Interviewer: Which surface does this 81-residue minibinder cover on its target, a peroxiredoxin family protein from Pseudomonadota?

The target is: MSSKPLYVMLCSGEHEKIQLAAMVASVAAVSDRPVEVFVTMNAVLAFERGKSPAERYQGGHFHEMFKTQNVPDAIELFGQGKMLGEMKMWVCSMVLDLKHWDHDKHLTEDLFDGPMGLAKFLADSEGGELITI

The starting binder is: NNEQKKKFLLEVMDSLIAFLESYDDTDDEEIRKEAKKIKSSVKDIREEIAGMSLEEFAKKAKSAIEYLVKLLLQVFEYFLQ

Structure prediction before any mutation:
Amino acid sequence: MSSKPLYVMLCSGEHEKIQLAAMVASVAAVSDRPVEVFVTMNAVLAFERGKSPAERYQGGHFHEMFKTQNVPDAIELFGQGKMLGEMKMWVCSMVLDLKHWDHDKHLTEDLFDGPMGLAKFLADSEGGELITI
Amino acid sequence: NNEQKKKFLLEVMDSLIAFLESYDDTDDEEIRKEAKKIKSSVKDIREEIAGMSLEEFAKKAKSAIEYLVKLLLQVFEYFLQ
Repeated sequence: MSSKPLYVMLCSGEHEKIQLAAMVASVAAVSDRPVEVFVTMNAVLAFERGKSPAERYQGGHFHEMFKTQNVPDAIELFGQGKMLGEMKMWVCSMVLDLKHWDHDKHLTEDLFDGPMGLAKFLADSEGGELITI
Repeated sequence: NNEQKKKFLLEVMDSLIAFLESYDDTDDEEIRKEAKKIKSSVKDIREEIAGMSLEEFAKKAKSAIEYLVKLLLQVFEYFLQ
């Protein structure tokens, strides 16, 4: 039996918070720990299809530093976590409804497993470790 | 594959070390001390993992990786909240 599943509720659109969420999720996934990420609130906007790393984030104290350091972008880290480990990524169905978006048309290609409701995500997380960023 | 996992982890740890180094010149002594403690721990994990053969990595890296997750969460709680 591996470590408890990790559930990450990603709410903030700030660059460093999305970056940290990607680092935590991907590192945990590499250790064969099941990981589920629920992207909601302002964070959903960072995953809009067609946006560059310079455009996708909503500020953050470290935004300019990350741009100049050539740090791997959070989207790349999430993709690595899905490729190298057991990571599922969900997007809040309420946010999709408000934006009139489909996850498979308007969000990062091949990243999201589908829409998810908050209540279901919270119920699923009861047996694991839940963090909110 | 374990080669890709090891390479990925080293890259993440290098990024985390660079982030923590941004606090080397902060005027808040407590923040500077905490960043140095976490950075030292990340460097120890990096050295341990970098020194593993791929066979050793497959067998014994899990506890080091779990500790790295805890260090990342400490960075979030202490520096990014």

Designer: A mostly helical, hydrophobic patch around target L20, M23, V24 and V27, with charged residues at its rim. The binder lays its first and third helices across it. All structures, and all verdicts on whether an edit helps, hurts or changes nothing, are computed rather than measured.

Interviewer: What does the opening round, K5->Y + L9->F, do?

Designer: Predicted binding is far weaker. In the first helix, tyrosine keeps lysine's contacts with target V30 and L84 but loses its salt bridge to D32. Phenylalanine, though larger than leucine, loses hold of target V27 and V30. Either loss could matter, and the starting design remains the incumbent.

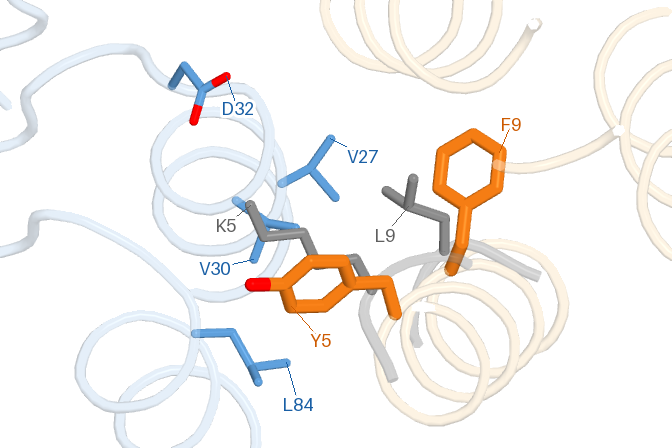
K5->Y + L9->F near target V27, V30, D32 and L84, with old side chains gray, new ones orange and target residues blue. Only one of the repeated predictions is pictured each time, with dashes for its possible hydrogen bonds; some don't hold up in repeat predictions, and the text doesn't count them.

Interviewer: And L16->W + Y23->K?

Designer: That is a much poorer predicted binder. Tryptophan keeps target M23 and adds F66, while lysine still touches target F62, so the contacts don't explain the drop.

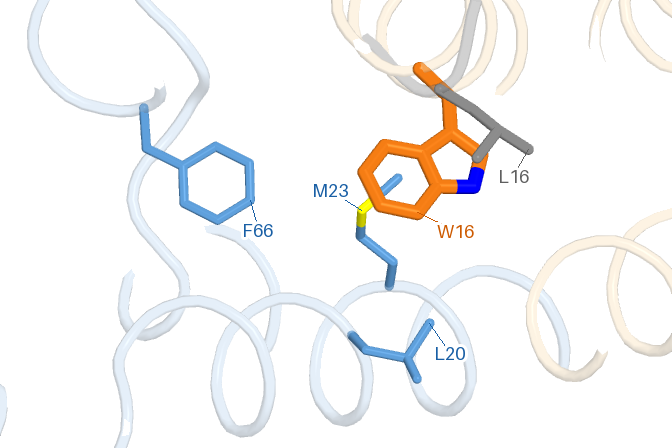
L16->W beside target L20, M23 and F66.

Interviewer: What about L68->P + L73->R, in the third helix?

Designer: The modelled interaction gets far weaker. Proline loses target V27 and, lacking a backbone amide hydrogen, may disturb the helix. Arginine trades hydrophobic contact with target V24 and I131 for a salt bridge to E129, which does not rescue the pair.

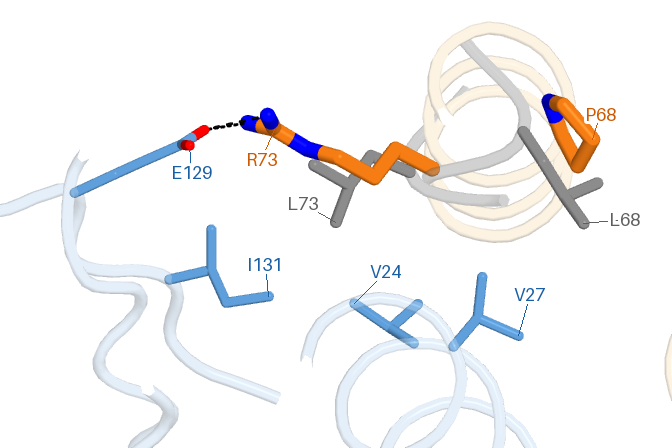
L68->P + L73->R with target V24, V27, E129 and I131.

Interviewer: How does F8->L + F76->N fare?

Designer: It is predicted to bind more tightly and becomes the incumbent. Leucine keeps target S26, L77 and Q80 but gives up V30 and L84. Asparagine, in the third helix, retains target L20 and I133. Elsewhere, binder S15 meets target V71, and the backbone of binder L80 hydrogen-bonds to target K17. Smaller side chains may let the helices settle better, but neither edit can be credited alone.

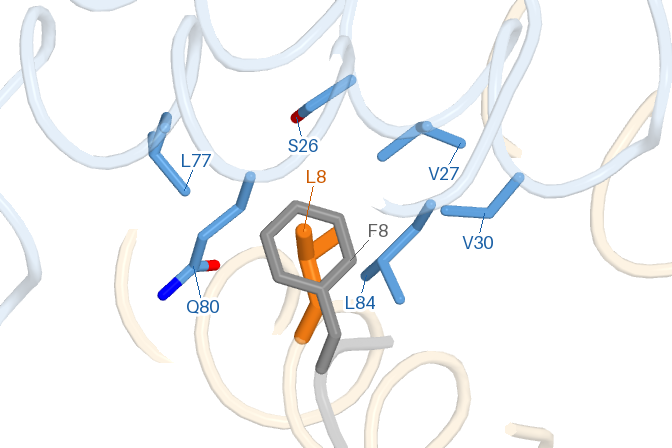
F8->L among target S26, V30, L77, Q80 and L84.

Interviewer: From there, L8->K + F19->Y?

Designer: Predicted binding is weaker. Lysine gains a hydrogen bond to target Q80 but loses S26, while tyrosine adds target F66 to F62 and M65. Partly burying a charge or a hydroxyl may cost more than the new contacts repay.

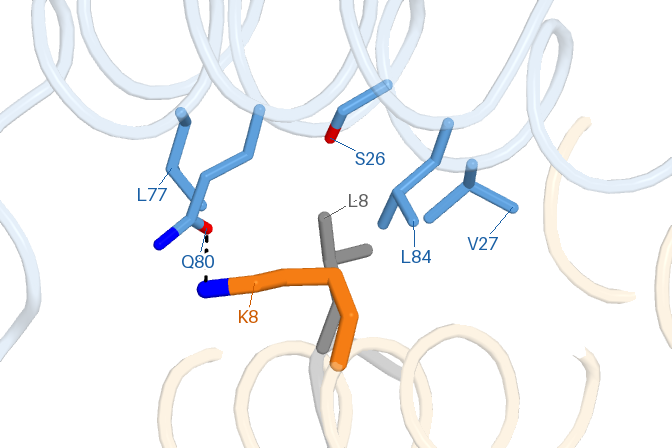
L8->K near target S26, L77 and Q80.

Interviewer: What comes of L9->M + L73->D?

Designer: The pair is predicted to be strongly deleterious. Methionine preserves the contacts with target V27 and V30. Aspartate loses target V24 and puts a negative charge near target E129, so repulsion is a plausible cause, though it isn't isolated.

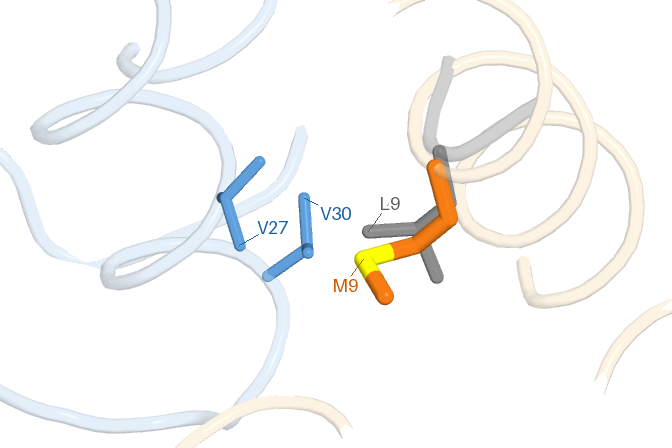
L9->M beside target V27 and V30.

Interviewer: And V12->T + I65->E?

Designer: This design is predicted to bind more weakly. Threonine touches target M23 and V27 as valine does, but brings a hydroxyl. Glutamate keeps target S31 and loses V27, and binder E66 loses its hydrogen bond to target S3. Both edits add polarity where the surface probably prefers hydrocarbon.

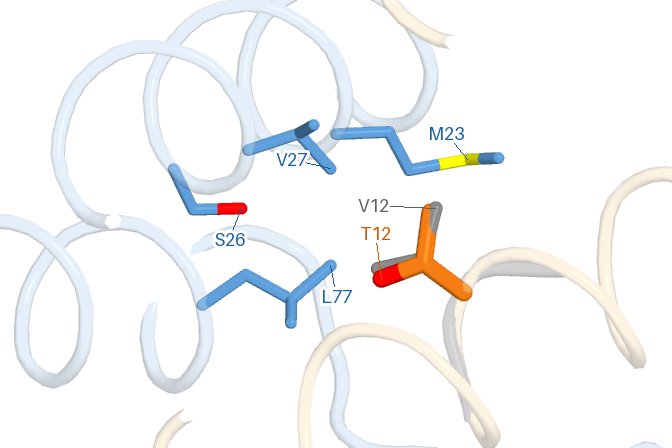
V12->T with target M23, S26, V27 and L77.

Interviewer: How about L16->A + L68->Y?

Designer: The modelled interaction gets weaker. Position 16 only grazes target M23 either way, and tyrosine keeps target V27. Binder N76 loses target I133 while gaining a hydrogen bond to K17. These shifts offer no clear cause.

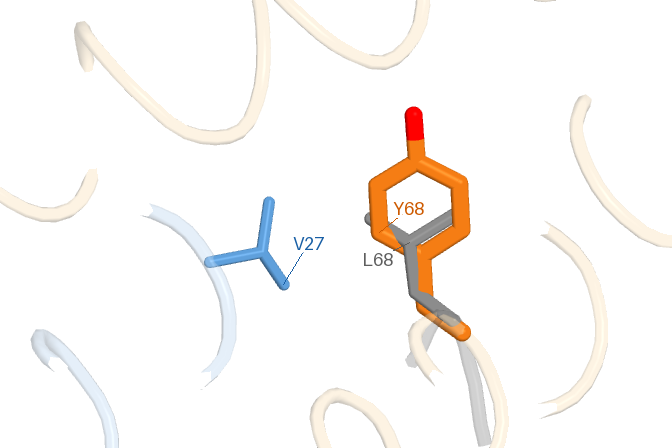
L68->Y beside target V27.

Interviewer: What happens with L8->M + E11->A?

Designer: It is predicted to be neutral, so the incumbent stays. Methionine exchanges target L77 for V27 and V30, and alanine touches target P72 as glutamate does. Binder K5 also loses its salt bridge to target D32, suggesting that this bridge isn't indispensable.

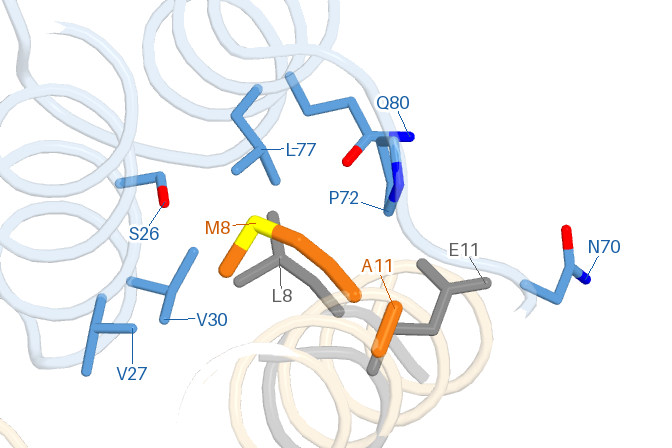
L8->M + E11->A near target V27, V30, P72 and L77.

Interviewer: And L9->S + E66->D?

Designer: Predicted binding is about the same, and neither edit is kept. Serine loses target V27 and only brushes V30, while aspartate moves the hydrogen bond from target S3 to S31. Leucine's contacts at position 9 therefore look dispensable, at least in this pairing.

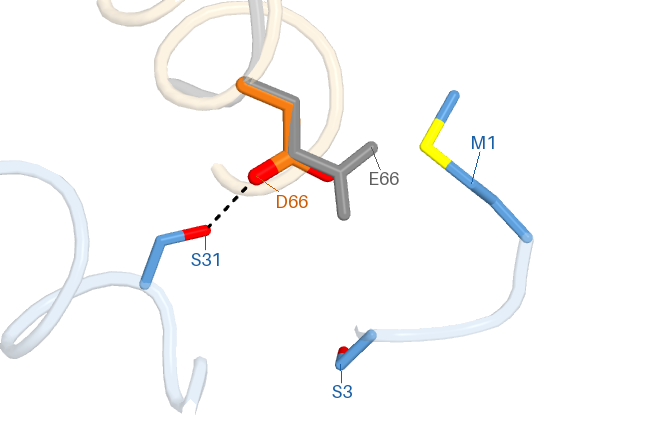
E66->D with target M1, S3 and S31.

Interviewer: What if the pair is F19->M + E66->D?

Designer: The modelled interaction holds steady, leaving the incumbent in place. Flexible methionine keeps phenylalanine's partners, target F62 and M65, and also reaches F66. Aspartate again switches from target S3 to S31.

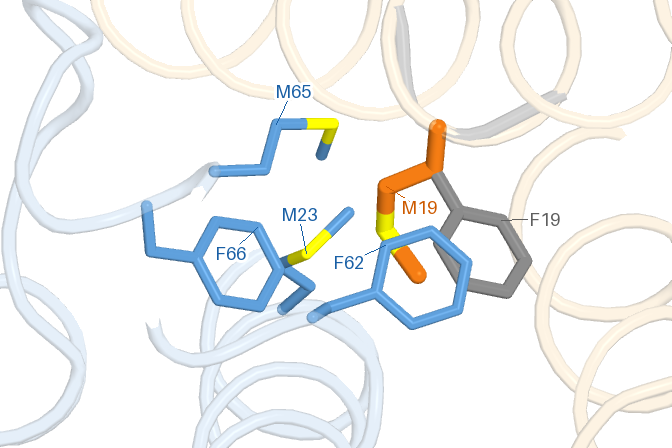
F19->M among target M23, F62, M65 and F66.

Interviewer: How does F19->Y + L72->F turn out?

Designer: It is a poorer predicted binder. Tyrosine keeps target F62 but loses M65. In the third helix, leucine spans target L20, M23, V24 and V27, whereas phenylalanine misses V27. The new rings may fit less well, though their effects can't be separated.

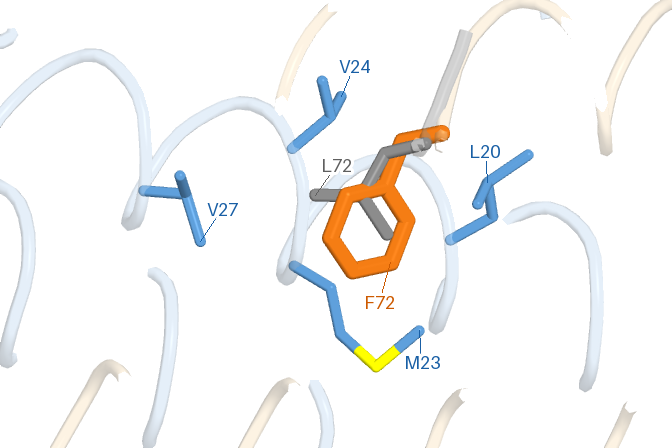
L72->F against target L20, M23, V24 and V27.

Interviewer: And S15->T + F19->M?

Designer: Predicted binding is stronger, and this becomes the incumbent. Threonine, with its extra methyl group, keeps target V71 and adds M23. Methionine holds target F62 and trades M65 for F66, while binder N76 gains a hydrogen bond to target K17. Since F19->M is neutral alongside E66->D, threonine may be the difference, alone or together with methionine.

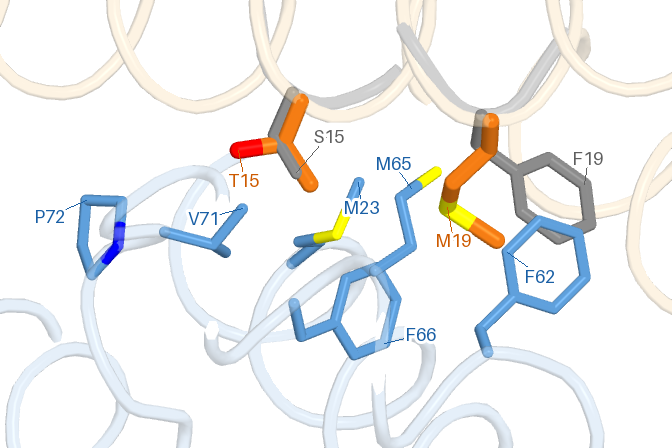
S15->T + F19->M near target M23, F62, M65, F66 and V71.

Interviewer: What does Q4->M + A18->L do to that design?

Designer: The pair is predicted to be neutral and isn't carried forward. Methionine adds target M83 to L84, and leucine rests against target M65 and Q69, which alanine hardly reaches. Extra contact from these first-helix positions brings no evident gain.

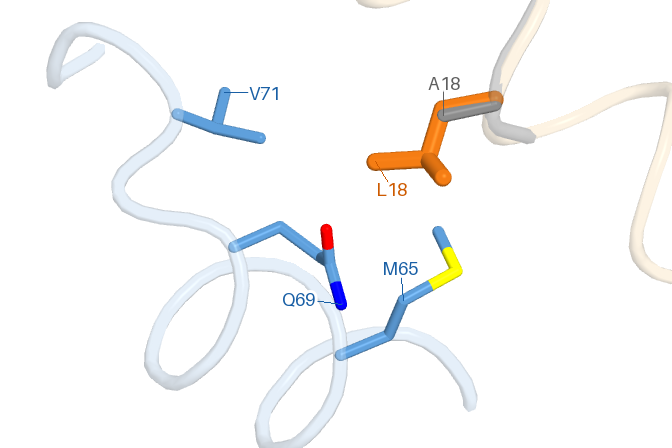
A18->L beside target M65, Q69 and V71.

Interviewer: What about L16->Q + L80->Y?

Designer: The modelled interaction gets weaker. Glutamine makes fuller contact with target M23, and tyrosine keeps leucine's partners, target E16, K17, L20 and F62. Binder N76 loses its hydrogen bond to target K17. That loss, or an amide beside a hydrophobic surface, might contribute.

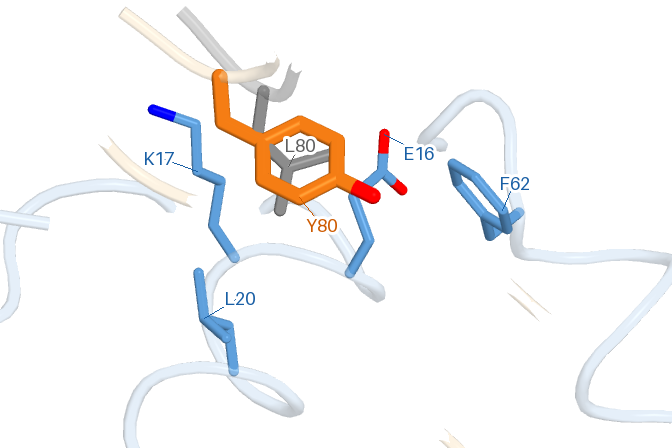
L80->Y with target E16, K17, L20 and F62.

Interviewer: And the round with L16->K + V69->A?

Designer: It is predicted to bind more weakly. Lysine, like leucine, only skims target M23. Valine sits against target V27 and A28, but alanine merely brushes V24 and V27, possibly leaving a gap. Binder L72 also loses target L20, and binder N76 loses target K17 and I133.

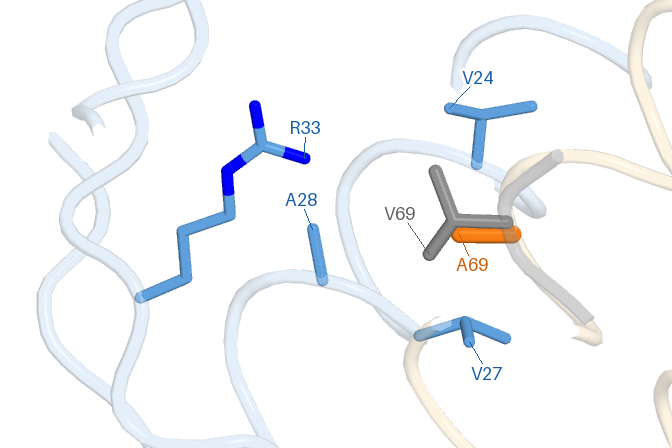
V69->A near target V24, V27 and A28.

Interviewer: Which design is best overall?

Designer: The one carrying F8->L + S15->T + F19->M + F76->N. It is a better predicted binder than the start, with a confidently modelled interface.

Its sequence is: NNEQKKKLLLEVMDTLIAMLESYDDTDDEEIRKEAKKIKSSVKDIREEIAGMSLEEFAKKAKSAIEYLVKLLLQVNEYFLQ

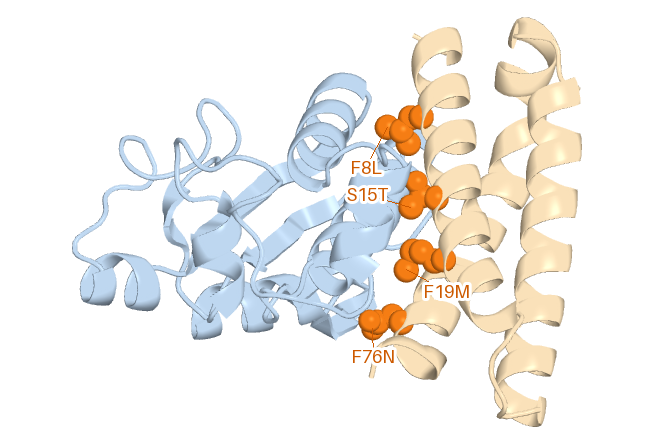
The final complex, with the target pale blue, the binder pale orange and side chains that differ from the start as orange spheres.

Interviewer: So what does this target want from a binder?

Designer: The predictions favor aliphatic side chains at binder V12, I65, L68, V69, L72 and L73, covering the patch around target M23, V24 and V27. Around that core, they favor leucine at 8 with asparagine at 76 over two phenylalanines, and threonine at 15 with methionine at 19, facing target V71 and F62 respectively. Leucine is the safest choice at binder positions 80 and 16; every pair replacing L16 fares worse despite its slight contact.

Binder positions 4, 11, 18 and 66 look more tolerant. Because the edits come in pairs, these preferences are inferences, but the predictions argue against adding charges, larger rings or proline to the core, shrinking binder V69, or placing an acid beside target E129.